# Shaping a minibinder against an acetyltransferase

How can a small helical protein cover an oily patch while satisfying the charges around it? That was the problem posed by this site on [ribosomal protein bS18]-alanine N-acetyltransferase, where aromatic and aliphatic side chains lay beside acidic ones. All structures and outcomes here were computed, not measured.

Target sequence: MTLADLPAVMVIEHESFTLPWSEEAFRNELTHNHFARYQIMEYRGETIGYAGMWTILDEAHVTNIAVRTAYRGRHLGEKLLRRMMDWAIELGMVRMTLEVRVSNIVARTLYEKMGFTPAGVRKGYYSDNHEDAIIMWCELPRSQSETGEGSEGSW

Starting binder: MKKEKPKKEKQEILKELKELFKKGNFEEVIEALERIAEMKNPEAAMEVAQEVIKIFKKSKNYSKLKEPIKDLLTKIFYRWKKDRRKKQ

The binder initially met the target through its third and fourth helices and its tail. Each trial altered the best design so far, called the reference.

## 1. F77T, W80S, K81V and K86T

Predicted affinity fell with F77T, W80S, K81V and K86T, so the reference stayed. On the fourth helix, Phe77 had touched the target's Trp54, Ile56, His61 and Thr63; threonine kept only the first two. Ser80 grazed what tryptophan had covered, and Val81 gave up a salt bridge to target Glu99. In the shifted pose, the tail's Thr86 hydrogen-bonded to target Tyr111. The losses probably outweighed that gain, though no mutation was isolated.

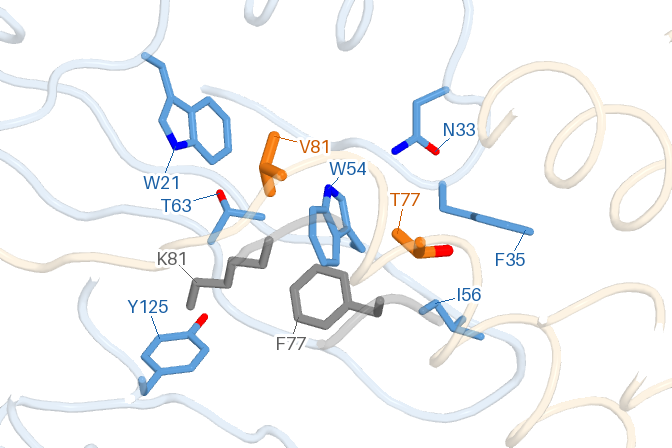
F77T and K81V, old side chains in gray and new in orange, with target residues including Trp21, Trp54, Ile56 and Thr63 in blue. Dashes in these pictures mark polar contacts in a single prediction; some don't hold up in repeat predictions, and the text doesn't count them.

## 2. L73A

L73A was predicted to be tolerated, without displacing the reference. Alanine at this fourth-helix position still reached target Ile56, as leucine had, which may explain why trimming the side chain mattered so little.

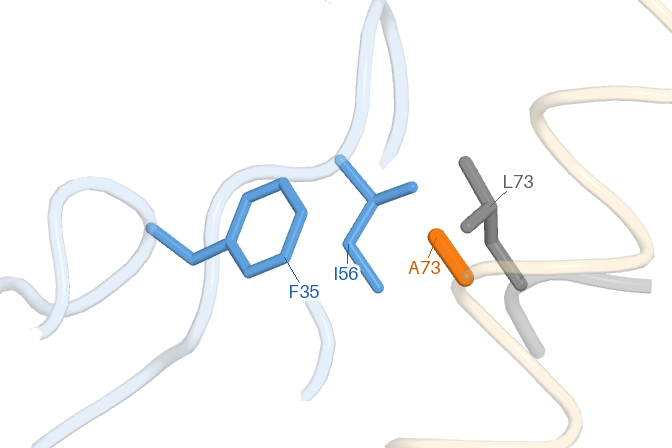
L73A with target Phe35 and Ile56.

## 3. M46D, T74V, Y78D and K82M

Together, M46D, T74V, Y78D and K82M were expected to hurt badly, and were discarded. The binder's Met46 had rested against target Asn33 and Trp54, its Thr74 against His61, and its Tyr78 against Arg122 and Tyr125. The variant could not be placed reliably, leaving its contacts unknown. Bringing two carboxylates toward an already acidic site was one plausible cause.

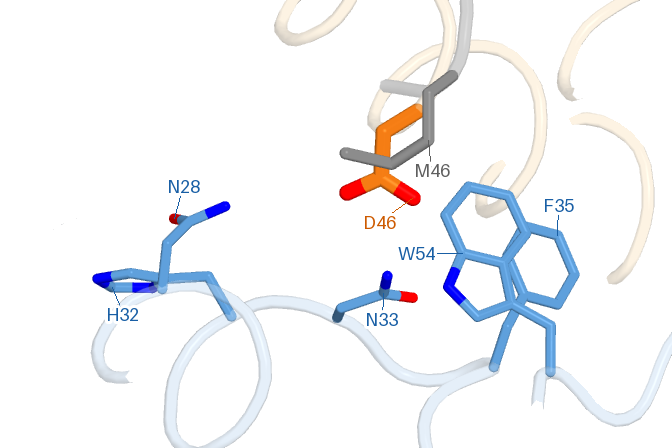
M46D laid onto the reference pose, with target Asn33, Phe35 and Trp54.

## 4. I69V

With I69V, predicted affinity rose, and the variant became the reference. Isoleucine and valine alike only brushed target Leu57 from the fourth helix. Elsewhere, binder Lys54 gained packing against target Phe35, while binder Phe77 lost some of its own. These mixed changes did not explain the improvement.

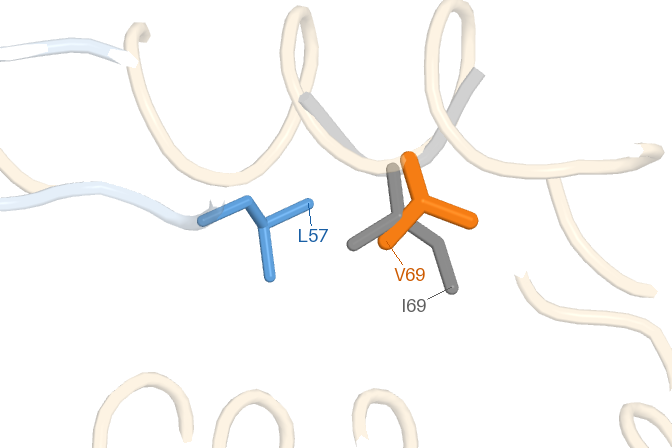
I69V beside target Leu57.

## 5. R85M

The predicted effect of R85M was neutral, and arginine stayed. From the tail, Arg85 had formed a salt bridge with target Glu13 and hydrogen bonds with Asn64 and the Leu19 backbone. Methionine lay against target Tyr125 and Tyr126 instead, apparently an even trade of polar bonds for nonpolar packing.

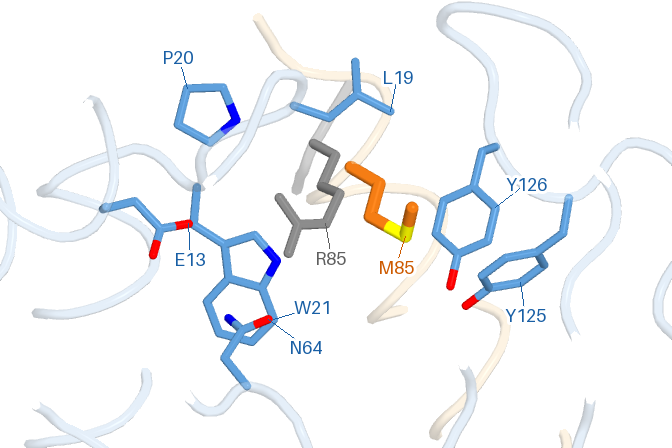
R85M with target Glu13, Leu19, Asn64, Tyr125 and Tyr126.

## 6. K87Q

K87Q was predicted to be advantageous and was carried forward. Neither side chain at this tail position held a lasting contact, and binder Arg85 actually lost its hydrogen bonds to target Leu19 and Asn64. The contacts left this gain unexplained.

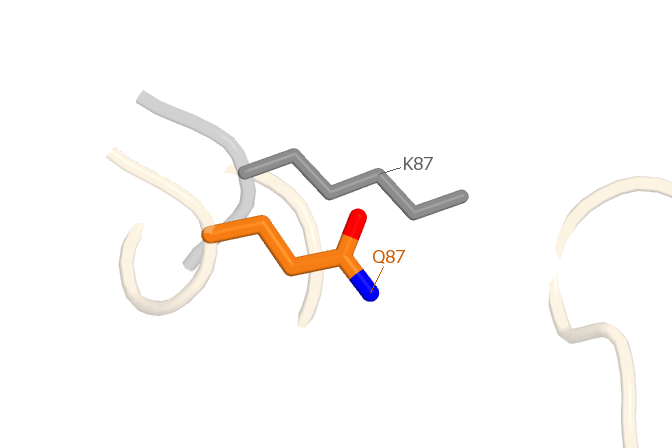
K87Q, with no target residue near enough to draw.

## 7. F56H

Predicted affinity fell sharply with F56H, which was dropped. On the third helix, Phe56 had leaned on target Leu57; histidine kept no steady hold on the target. Nearby, binder Lys57 also lost that leucine. A smaller, more polar ring was presumably a poor partner for a hydrocarbon side chain.

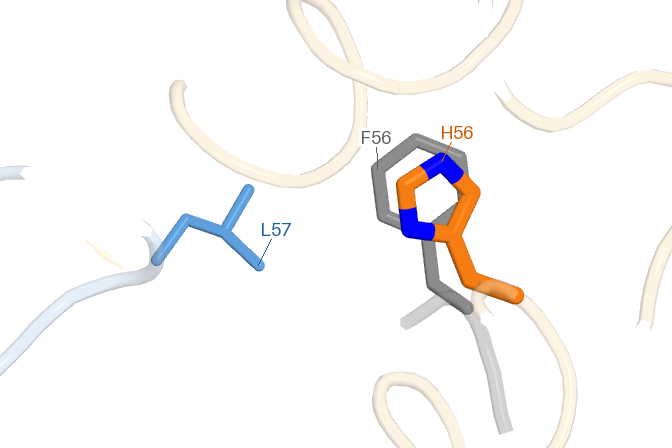
F56H beside target Leu57.

## 8. F26V, T74V, R84Y and K86F

The combination of F26V, T74V, R84Y and K86F was expected to help, and became the reference. Val74 nestled against target Ile56 and His61, which threonine had only skimmed; replacing a hydroxyl with a methyl plausibly suited that surface. Tyr84 exchanged arginine's contact with target Trp21 for packing on Ala25 and a hydrogen bond to Asn28. The tail's Phe86 found target Leu19, while binder position 26 remained outside the interface. No single mutation could claim the credit.

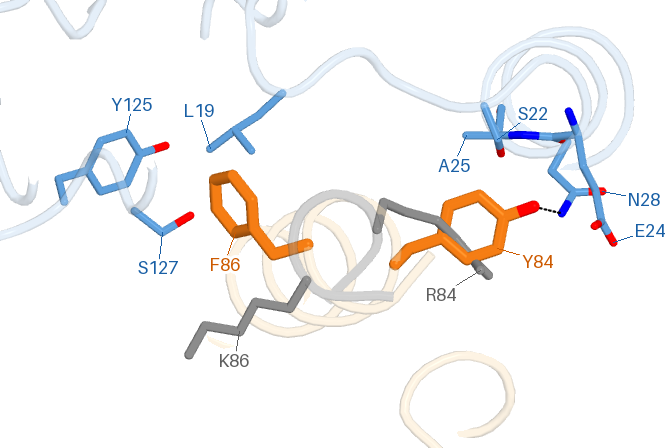
K86F and R84Y with target Leu19, Ala25 and Asn28.

## 9. Y78T

Y78T had a strongly negative predicted effect, so tyrosine remained. From the fourth helix, Tyr78 had spanned target Trp54, His61 and Arg122 and hydrogen-bonded to that histidine. Threonine maintained none of this, and the pose moved. It also carried a hydroxyl, but seemingly lacked the ring's reach and packing surface.

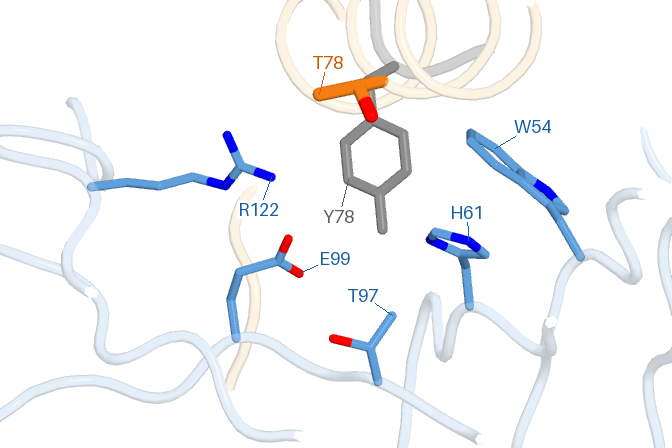
Y78T with target Trp54, His61 and Arg122.

## 10. K54R, K66F and Q88N

K54R, K66F and Q88N were jointly predicted to be damaging, and the reference held. Binder positions 54 and 88 made at most glancing contact before or after. On the fourth helix, Phe66 lay against target Leu57 and Asp58 but could not replace lysine's salt bridge to the aspartate, a possible source of the loss.

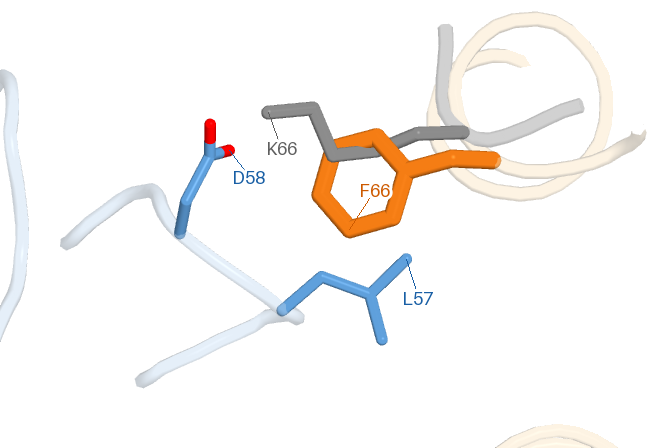
K66F with target Leu57 and Asp58.

## 11. K57L, F77N and R85Y

With K57L, F77N and R85Y, predicted affinity fell steeply; none was kept. The binder's new Leu57 scarcely reached the target's own Leu57. Asn77 hydrogen-bonded to target Asn33 but lost Phe35, while Tyr85 gained a hydrogen bond to target Glu29. As the pose shifted, binder Tyr78 let go of target His61. The new polar bonds apparently could not repay the disrupted packing.

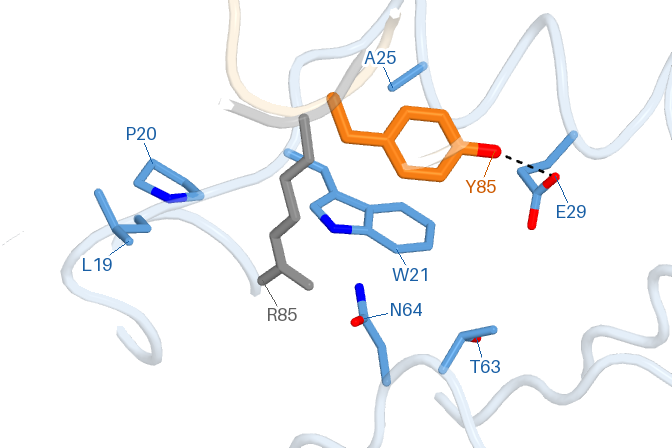
R85Y with target Trp21, Ala25 and Glu29.

## 12. Q88N

Alone, Q88N left predicted affinity essentially unchanged and was not adopted. The binder's terminal glutamine had grazed target Pro20, and the shorter asparagine held no lasting contact. This suggested that the loss in trial 10 came from K54R, K66F or both.

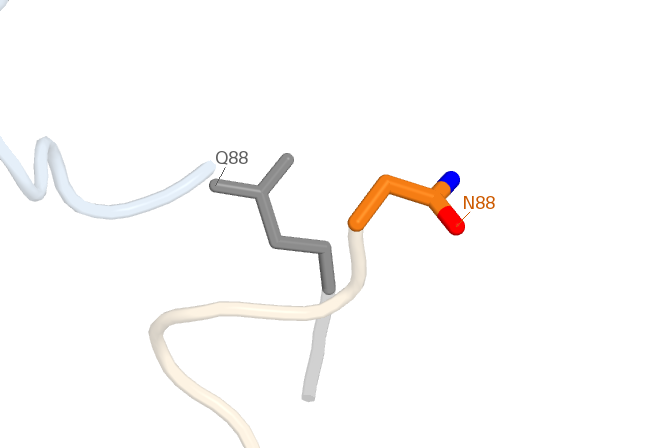
Q88N, with the old binder laid onto the new pose and no target residue close enough to draw.

## 13. K70S, F77W and F86Y

K70S, F77W and F86Y were predicted to be severely damaging together, and were set aside. Lys70 had formed salt bridges with target Asp58 and Glu59; serine offered only a hydrogen bond to Glu59. Trp77 retained phenylalanine's partners and added target Asn33, while Tyr86 loosened from target Leu19. Lost charge pairing was a likely contributor, although the aromatic swaps could not be cleared.

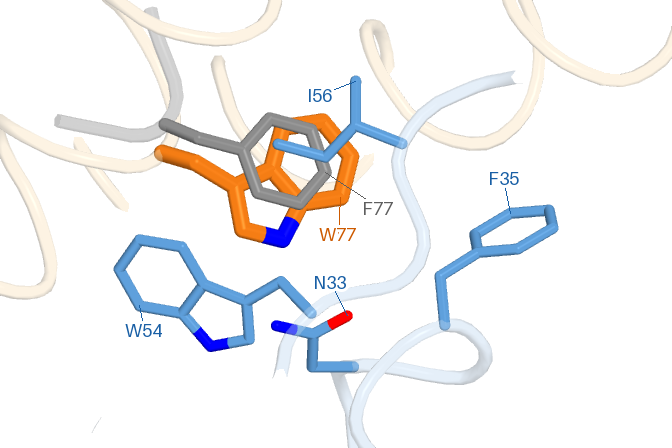
F77W with target Asn33, Phe35, Trp54 and Ile56.

## 14. E43M, M46L and W80V

The predicted effect of E43M, M46L and W80V was positive, giving a new reference. On the third helix, Met43 reached target Asn28 where glutamate had made no steady contact, and Leu46 sat more firmly against target Asn33. Val80 surrendered tryptophan's contacts with target Glu29 and Trp54, but binder Tyr84 gained target Trp21 and moved its hydrogen bond from Asn28 to Glu29. Together, these gains may have outweighed the missing ring.

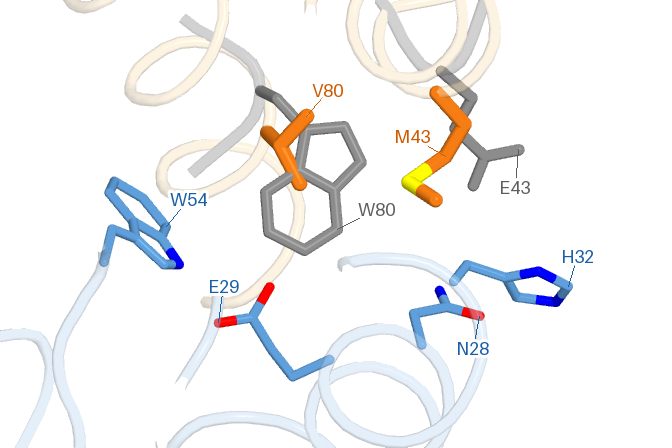
W80V and E43M with target Asn28, Glu29 and Trp54.

## 15. K18R, Y62F and Q88N

K18R, Y62F and Q88N were expected to hurt, leaving the reference in place. Of these binder residues, only Tyr62 had even brushed the target, at Leu57, and phenylalanine lost that touch. The binder shifted, pulling its Phe56 and Lys57 off target Leu57. The mutations' own contacts did not explain why.

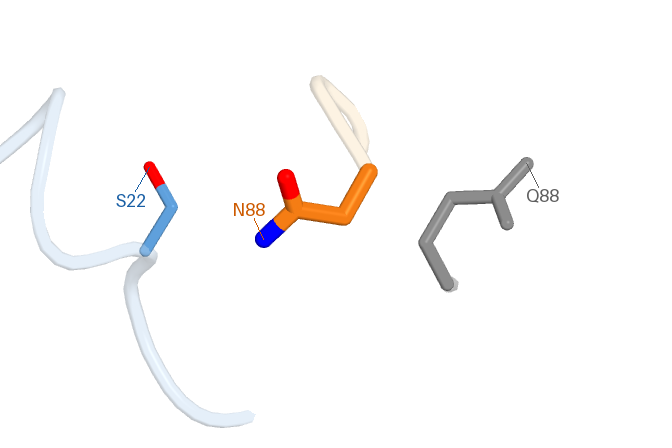
Q88N with target Ser22.

## What the target favored

The best design came from trial 14, with a confidently modelled interface and predicted affinity far above the start. It carried F26V, E43M, M46L, I69V, T74V, W80V, R84Y, K86F and K87Q.

Final binder: MKKEKPKKEKQEILKELKELFKKGNVEEVIEALERIAEMKNPMAALEVAQEVIKIFKKSKNYSKLKEPVKDLLVKIFYRVKKDYRFQQ

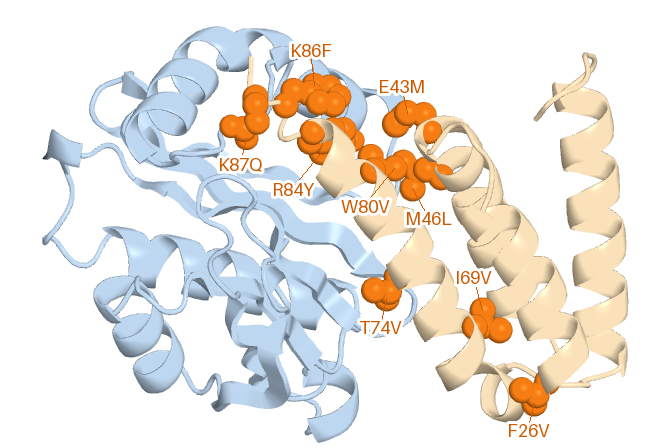
The final complex, target in pale blue and binder in pale orange, with side chains changed from the start as orange spheres.

The predictions favored a nonpolar center, with binder Ile53, Phe56, Val74 and Phe77 covering the target's Phe35, Trp54, Ile56 and Leu57. Single mutations made the clearest case for a hydrophobic ring at binder position 56 and a long aromatic at 78, where tyrosine finally hydrogen-bonded to target His61 and Glu99.

Around that center, they favored positive charge: binder Lys66 and Lys70 facing the target's Asp58 and Glu59 patch, and Lys81 facing target Glu99, though this evidence came from combined mutations. Binder Gln50 and Tyr84 supplied further hydrogen bonds, while positions 73 and 85 tolerated substitution. Above all, the predictions discouraged a polar ring at 56 or a short side chain at 78 and, less certainly, replacing Phe77 or removing the lysines paired with the target's acids.